# Shaping a minibinder against a cyanobacterial protein

Our target was a conserved domain protein from Cyanophyceae: MQYPVQFQQGIDEFNSGQFYACHDTLEAIWMEAETIEKPFYQGILQIAVAFYHLGNLNWRGGAILLGEGINRLRKFEPEHESVDVETLVDQAVEWLSLVQTTGETGLAQLMEDPPFPLPQVRQTLGESNKSEFK

We started from this 89-residue minibinder: MSELVKEQIKIAEELIEKVREAFKDKDEETKSSLRQLEKDFEEFKKNPTKRNRDFLQIAIMRIHYFYINDLTEEAYNLIVEAEDVLAQE

The predicted pose of the binder on its target:
């Protein structure tokens, strides 16, 4: 990880629902990232922007960007840069299904009282995982 | 100029024309995002370095992500195509 402090800030912003800030933090990392790594940061920030839009009751923008972020992140499953990508994608897919079945007119109530938490970026931990990394 | 850079310039020019059409009657904030895109495109066209391509990509992504509801279907499709083409080196 080239920018571990900044990436942790972006994850913390995502997990606390500061989605616009998460976008800005991860965009800055994206700019300096290696070409092969750029879609990983882009996928996470797209999910953040999707939830920024859903929180502002922009159903269409949220649904489209959520689907795009999912598609980008699938290429990094199950784990990348100590992020549990598979779990993030699974959570995002569940949310996309919920958003689509709820529809635009139900979005306000959905976001006011969601039936399960917003997606969380989980980081893989533990000393055993480090021994597998070369 | 490489064939890849020529393709990148062509797709960016096409998307800018369609975004300009889509944003014609939008508010000043939306039009300002287009002006930033136009500025970054002109810098890339004059000097197609990796850094200027990165600035162009950022400007396109910001329109894509934050002004998605102001885009026509045609402008949206060109943006998605341009993002793929501009990611190549």
């Amino acid at each position: 990880m080239q920018y571990p402090v900044q990436f942790q800030q972006g994850i913390d912003e995502f997990n606390s629902g500061q989605f616009y800030a998460c976008h800005d933090t991860l965009e800055a990392i994206w700019m300096e990232a290696e070409t092969i790594e750029k879609p990983f940061y882009q996928g996470i920030l797209q999910i953040a922007v999707a939830f920024y839009h859903l929180g502002n009751l922009n159903w269409r923008g949220g649904a489209i960007l959520l689907g795009e972020g999912i598609n980008r992140l699938r290429k990094f499953e199950p784990e990348h840069e100590s992020v549990d990508v598979e779990t993030l994608v699974d959570q995002a897919v569940e949310w996309l299904s919920l958003v689509q079945t709820t529809g635009e007119t139900g979005l306000a109530q959905l976001m006011e009282d969601p039936p399960f938490p917003l997606p969380q970026v989980r980081q893989t931990l533990g000393e055993s995982n480090k021994s597998e990394f070369k | 100029m490489s064939e890849l850079v020529k393709e990148q310039i062509k797709i960016a020019e096409e998307l800018i024309e369609k975004v300009r059409e889509a944003f014609k009657d939008k508010d000043e904030e939306t039009k300002s995002s287009l002006r930033q895109l136009e500025k970054d495109f002109e810098e890339f066209k004059k000097n197609p370095t990796k850094r200027n391509r990165d600035f162009l990509q950022i400007a396109i992504m910001r329109i894509h992500y934050f002004y998605i509801n102001d885009l026509t279907e045609e402008a949206y499709n060109l943006i998605v195509e341009a993002e793929d083409v501009l990611a190549q080196e």

Every structure here was computed, and every effect on binding comes from a calculation on the interface, not from an experiment.

## The face of the binder's third helix

What F66N+I68L+E89T did, basically, was slash predicted binding. In the starting binder, Phe66 lay against the target's Tyr20, His23, Val49 and Tyr52, Ile68 covered target Ile64 and Leu65, and the terminal Glu89 hydrogen-bonded to target Thr35. The variant could not be placed reliably. A small, polar asparagine seems a poor substitute for a ring in that largely aromatic patch, but three things changed at once. The starting design remained the current lead.

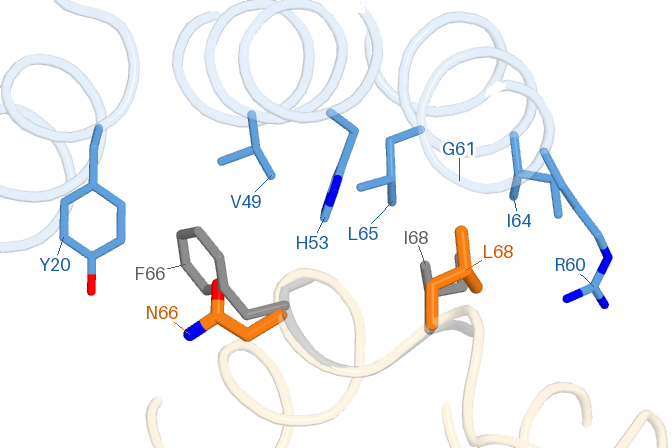
F66N and I68L on the earlier pose near target Tyr20, Val49, Ile64 and Leu65, with old side chains gray, new ones orange and target residues blue. Here and below, any dashes link polar atoms that lie close in one sampled model; only those that persist from model to model count as bonds in the text.

Relative to the current lead, R62N+Y65I+F66T greatly weakened the predicted association. Binder Arg62 had formed salt bridges with target Asp24 and Glu27, while Tyr65 had hydrogen-bonded to target Gln42 and nestled among Leu45, Gln46, Val49 and Leu65. Now the binder sat differently: its Asn62 had no lasting partner, Ile65 met target Trp59, Arg60 and Ile64, and Thr66 only grazed the surface. Removing a charge and both rings probably left too little to hold the original pose.

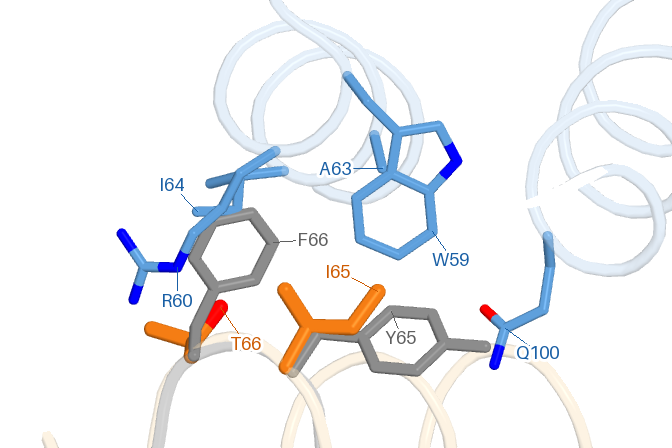
Y65I and F66T near target Trp59, Arg60 and Ile64, with the old binder laid onto the new pose.

Once D54P+Q57L+E89Q was introduced, the modelled interaction weakened sharply. The binder's Asp54 and Gln57 had rested on target Met31 and Trp30. In a different pose, its Pro54, Leu57 and Gln89 lay along the target's stretch from Leu96 to Thr101. Proline lacks the backbone hydrogen that a helix uses for bonding, so it may have disturbed helix 3.

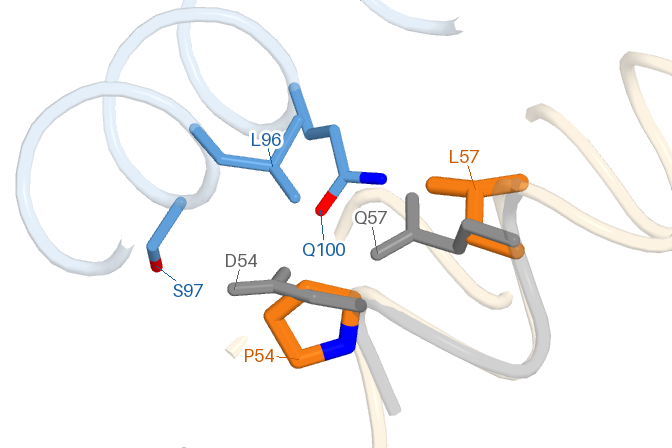
D54P and Q57L near target Leu96, Ser97 and Gln100, with the old binder laid onto the new pose.

## Around the target's Glu27, Trp30 and Met31

V5T+I58L+N69D left us with a much stronger predicted binder. Position 5, in the binder's first helix, stayed clear of the target. Leu58 kept isoleucine's contacts with target Glu27 and Trp30 but let go of Met31, and Asp69 kept asparagine's hydrogen bond to target Asn58. Elsewhere, binder Tyr76 settled against target Glu68, and Arg62 lost its bridge to Asp24. These modest shifts don't explain so large a gain. All three replacements went forward as the current lead.

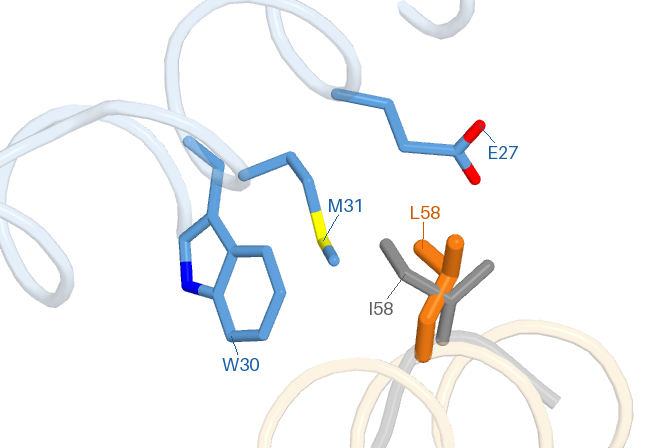
I58L beside target Glu27, Trp30 and Met31.

With K39E+R62G+E89D, the binder was predicted to grip the target far more loosely than the current lead did, and no dependable pose emerged. Its Lys39, in helix 2, had been off the interface, but Arg62 had paired with target Glu27 and Glu89 had reached Thr35. Glycine would erase that salt bridge and could loosen the helix, while aspartate has a shorter reach than glutamate.

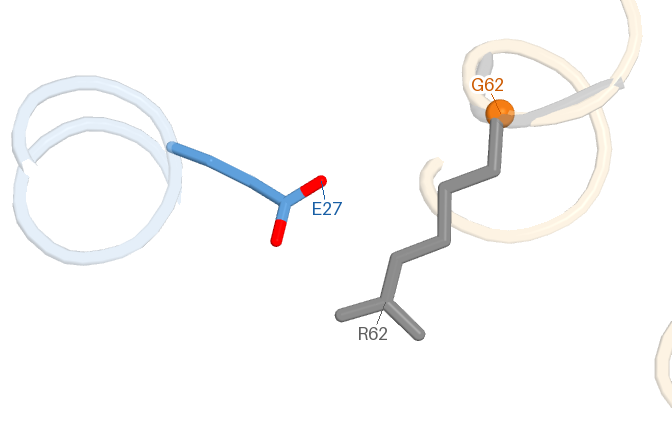
R62G on the earlier pose, beside target Glu27.

What D54I+M61G did was cut predicted binding drastically. Binder Met61 had laid its flexible, greasy side chain across target Trp30 and Gln42, whereas Gly61 held on to nothing. The pose changed, and position 54 left target Met31 for Val93 and Ser97. Losing methionine's packing was a plausible cause, though not an isolated one.

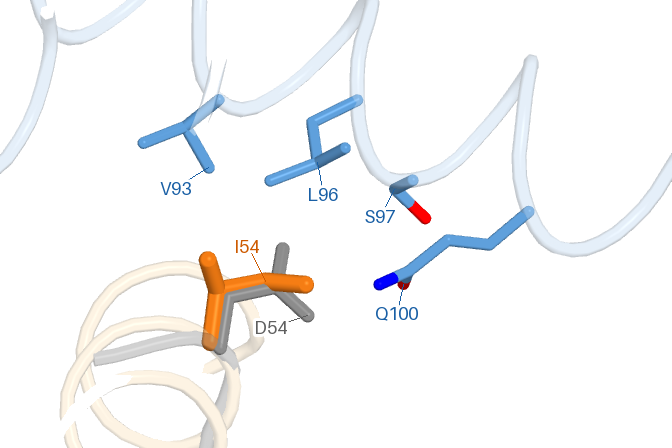
D54I near target Val93, Leu96 and Ser97, with the old binder laid onto the new pose.

Compared with the current lead, R62H+E89D severely weakened the computed association, and the binder's position became uncertain. Histidine is shorter than arginine and mostly neutral, so it would struggle to keep the bridge to target Glu27. But notice that binder Glu89 was shortened again too, so the two effects could not be separated.

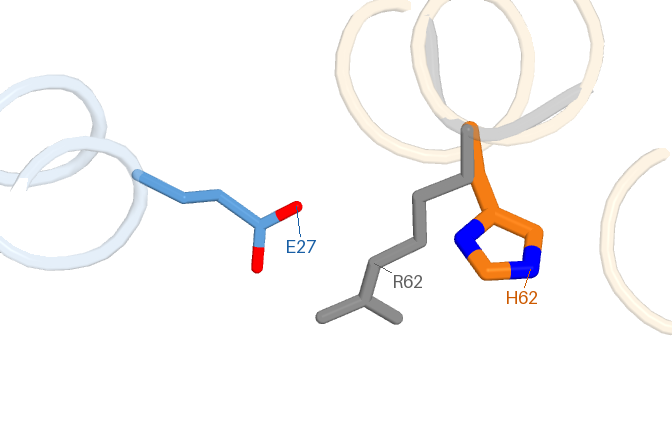
R62H on the earlier pose, beside target Glu27.

## Both ends of the third helix and the ground between

Once F55M+I68L was introduced, the predicted interaction persisted essentially unaltered. Binder Met55 covered target Met31 as phenylalanine had. Leu68 kept target Ile64 but gave up Gly61 and Leu65, and binder Tyr65 slipped off target Val49. These hydrophobic exchanges were apparently tolerated, which suggests that I68L was not the main trouble in the first design. We kept the current lead.

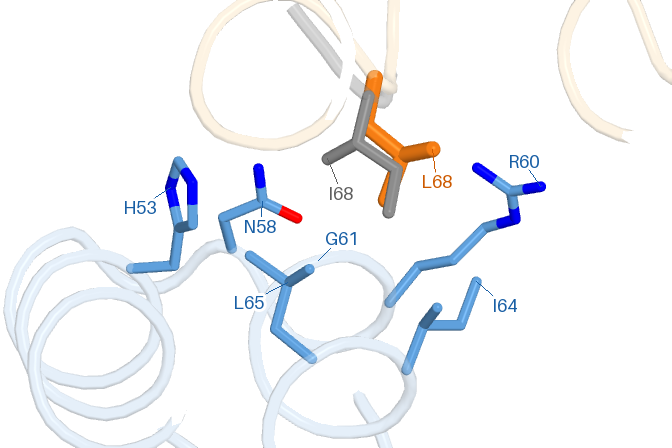
I68L near target Gly61, Ile64 and Leu65.

M61N+H64F made for a far weaker predicted binder. Its Asn61 only brushed target Trp30 and Gln42, where methionine had fitted snugly. Phe64 leaned on target Leu65 and Glu68, but could not make the hydrogen bond that histidine had offered Glu68. Neighbouring contacts reshuffled, with binder Ile68 losing target Leu65. My reading is that we had put a polar group where packing was needed, and a greasy ring where a hydrogen bond was useful.

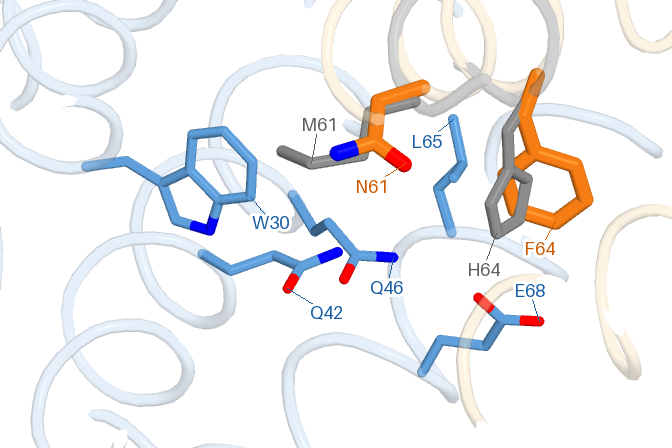
M61N and H64F near target Trp30, Gln42, Leu65 and Glu68.

Once R51L+L58G was made, the binder was expected to grip more tightly than the current lead. Its Arg51 had only skimmed target Met31, and Leu51 made no lasting contact. Gly58 scarcely reached target Glu27 and Trp30, where leucine had packed, and binder Asp54 came off Met31. Lost contacts hardly explain a gain, although less bulk may have let the helix settle differently. This became the current lead, in which binder Asp54 paired with target Lys38, and Arg62 with target Asp24 and Tyr20.

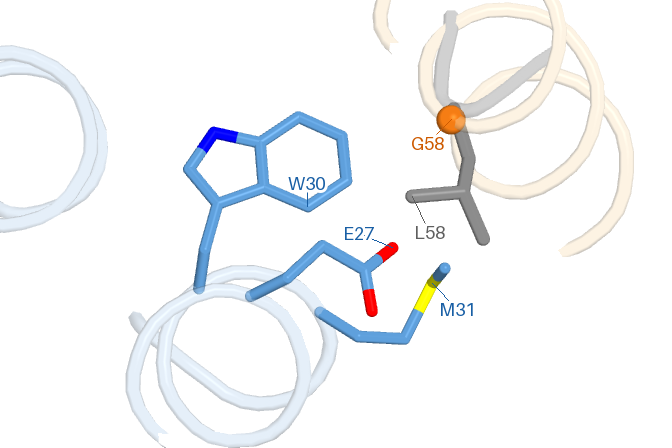
L58G beside target Glu27, Trp30 and Met31.

## The target's Val49, Ile64 and Leu65, and the polar rim

What Y65R+D69E+Y76W did, basically, was reduce predicted binding steeply, leaving no trustworthy pose. Arginine at binder position 65 would push a charge among target Leu45, Val49 and Leu65. Tryptophan at 76, in helix 4, would remove the hydroxyl of a tyrosine that had hydrogen-bonded to target Glu68 and covered Ile64. Binder Asp69 had been only lightly engaged, so I would suspect the tyrosines first.

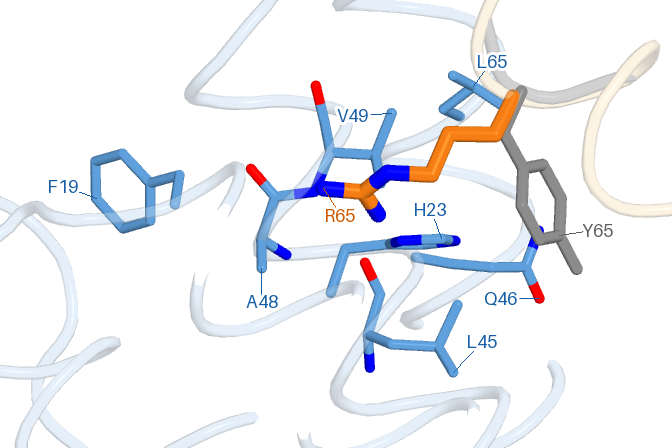
Y65R on the earlier pose, near target His23, Leu45, Val49 and Leu65.

Relative to the current lead, R62H+I68V+D69N weakened the modelled association. Binder His62 kept neither arginine's salt bridge to target Asp24 nor its hydrogen bond to Tyr20. The smaller Val68 held only target Ile64, and binder Tyr65 lost Val49. Asn69 did regain a hydrogen bond to target Asn58, but that apparently could not make up the difference.

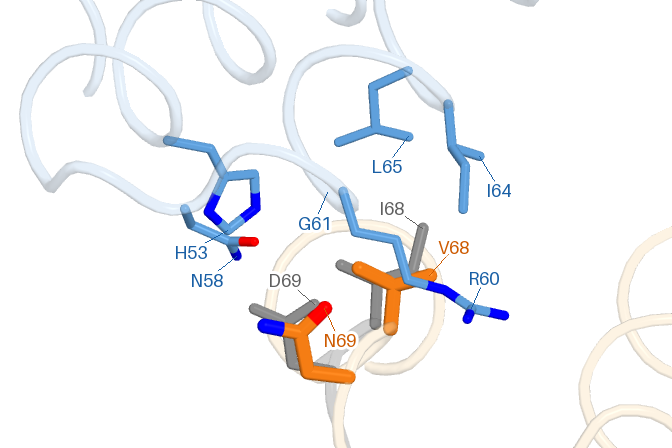
I68V and D69N near target Asn58, Gly61, Ile64 and Leu65.

When D54A+I68V was introduced, the predicted interaction weakened. Binder Ala54 touched target Met31 but gave up the salt bridge to Lys38, and Val68 again fell short of target Leu65. The design lost ground even though binder Asp69 gained a bridge to target Arg60 and a hydrogen bond to the Gly61 backbone, and binder Lys50 no longer sat near the like-charged Lys38. Either replacement could have been responsible.

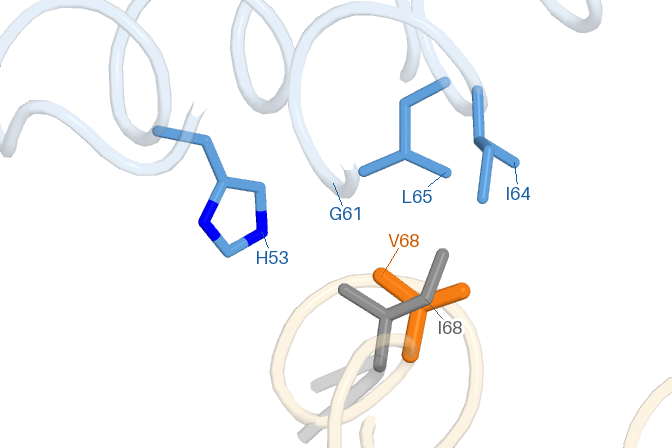
I68V near target Gly61, Ile64 and Leu65.

D54W+A87N left the binder much weaker in the prediction, with no convincing placement on the target. Its Ala87, in helix 4, had made only glancing contact with target Thr35. Tryptophan at 54 looks the bigger disturbance, since it would remove the partner of target Lys38 and bring a bulky ring toward Met31.

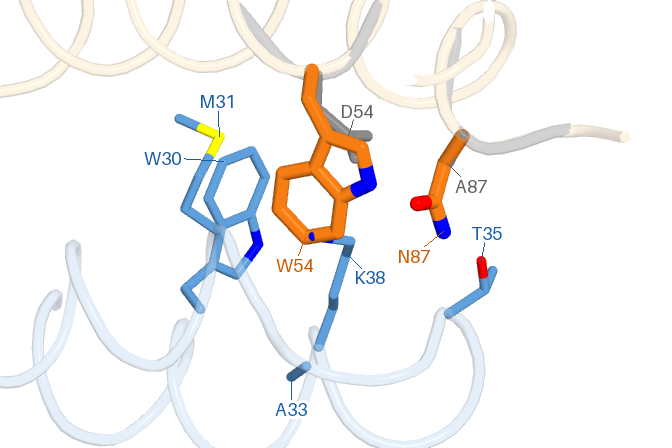
D54W and A87N on the earlier pose, near target Met31, Thr35 and Lys38.

With Y65L+E89K, the binder was predicted to hold on more loosely than the current lead. Leucine at 65 retained target Gln46, Val49 and Leu65, along with a backbone hydrogen bond involving target His53, but lost Leu45 and tyrosine's hydrogen bond to Gln42. At the binder's tail, Lys89 merely grazed target Glu34 and Thr35, where glutamate had hydrogen-bonded to Thr35. Both lost bonds may have mattered.

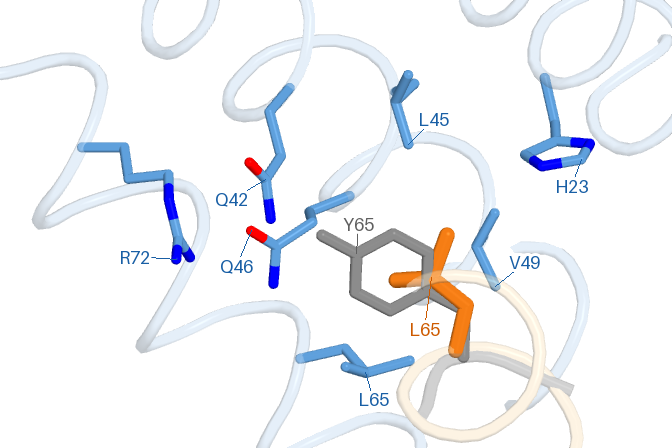
Y65L near target Gln42, Leu45, Gln46, Val49 and Leu65.

What G58L+I68N did was lower predicted binding. The binder's restored Leu58 met target Glu27 and Met31, but Asn68 only skirted target Arg60 and Ile64, leaving the hydrophobic patch that isoleucine had covered. Binder Tyr65 also lost target Val49, and Tyr76 its packing on Glu68. An amide probably suits that patch poorly, though the return of bulk at 58 may have contributed.

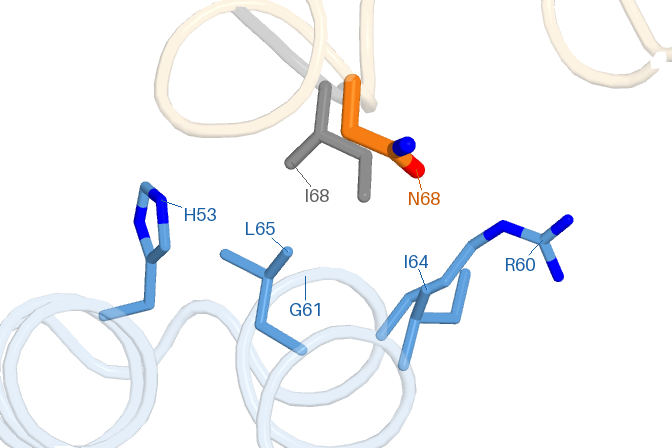
I68N near target Arg60, Gly61, Ile64 and Leu65.

Against the current lead, Y65L+I68Y weakened the computed association. This time the binder's Leu65 kept all of tyrosine's packing partners, and its Met61 even gained target Leu45, yet the hydrogen bond to target Gln42 was gone again. Binder Tyr68 lay on target Arg60 and Ile64, away from Gly61 and Leu65. Together, the two Y65L designs suggested that hydrophobic packing alone did not replace tyrosine.

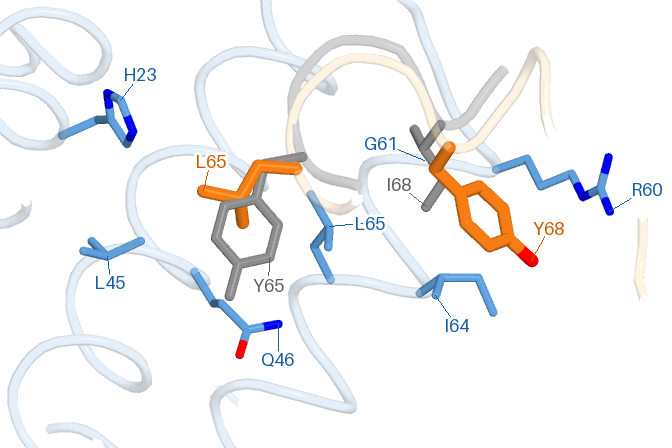
Y65L and I68Y near target Leu45, Gln46, Arg60, Ile64 and Leu65.

Once F66S+Y76R was introduced, the predicted interaction weakened dramatically, and the binder took a different pose. Its Ser66 hydrogen-bonded to target Glu68, far from the Tyr20 and Tyr52 patch that phenylalanine had filled. Arg76 found no stable partner, although on paper it might have paired with Glu68. As in the earlier designs that removed Phe66, the original pose did not survive.

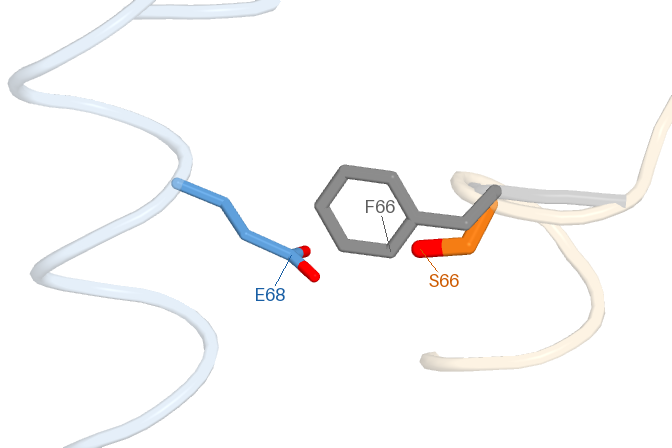
F66S beside target Glu68, with the old binder laid onto the new pose.

## What this surface asks of a binder

The best design overall came from R51L+L58G, and differed from the start by V5T+R51L+I58G+N69D. It was predicted to bind far better, with a confidently modelled interface.

Here is its sequence: MSELTKEQIKIAEELIEKVREAFKDKDEETKSSLRQLEKDFEEFKKNPTKLNRDFLQGAIMRIHYFYIDDLTEEAYNLIVEAEDVLAQE

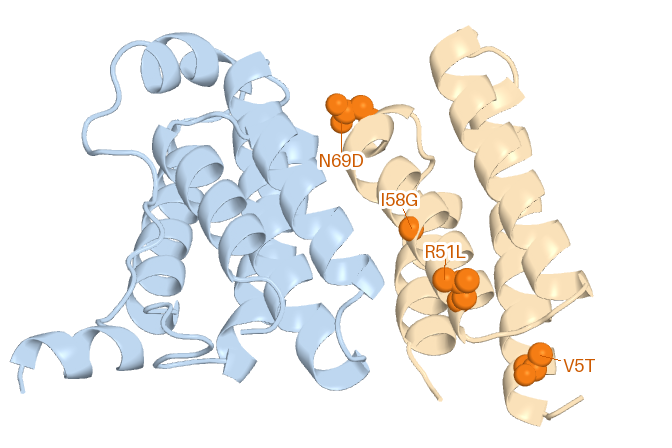
The final complex, with the target pale blue, the binder pale orange and side chains that differ from the start as orange spheres.

So what did the predictions favor? Replacements always came in groups, so each lesson is an inference. The binder's third helix carried the interface, with Phe66 in the target's Tyr20 and Tyr52 patch, and Tyr65 both covering target Leu45, Val49 and Leu65 and bonding to Gln42. Beside them, the predictions favored methionine at 61 over target Trp30, and isoleucine or leucine at 68 over target Ile64.

Around that core, they favored complementary polar groups: binder Arg62 facing target Asp24 and Glu27, Asp54 facing Lys38, His64 and Tyr76 bonding to Glu68, and perhaps Glu89 reaching Thr35. Binder position 55 accepted phenylalanine or methionine, and 58 needed no bulk at all.

They disfavored designs that gave up the aromatic rings at 65 and 66, put small or polar residues at 61 or 68, or removed the charges at 54 and 62.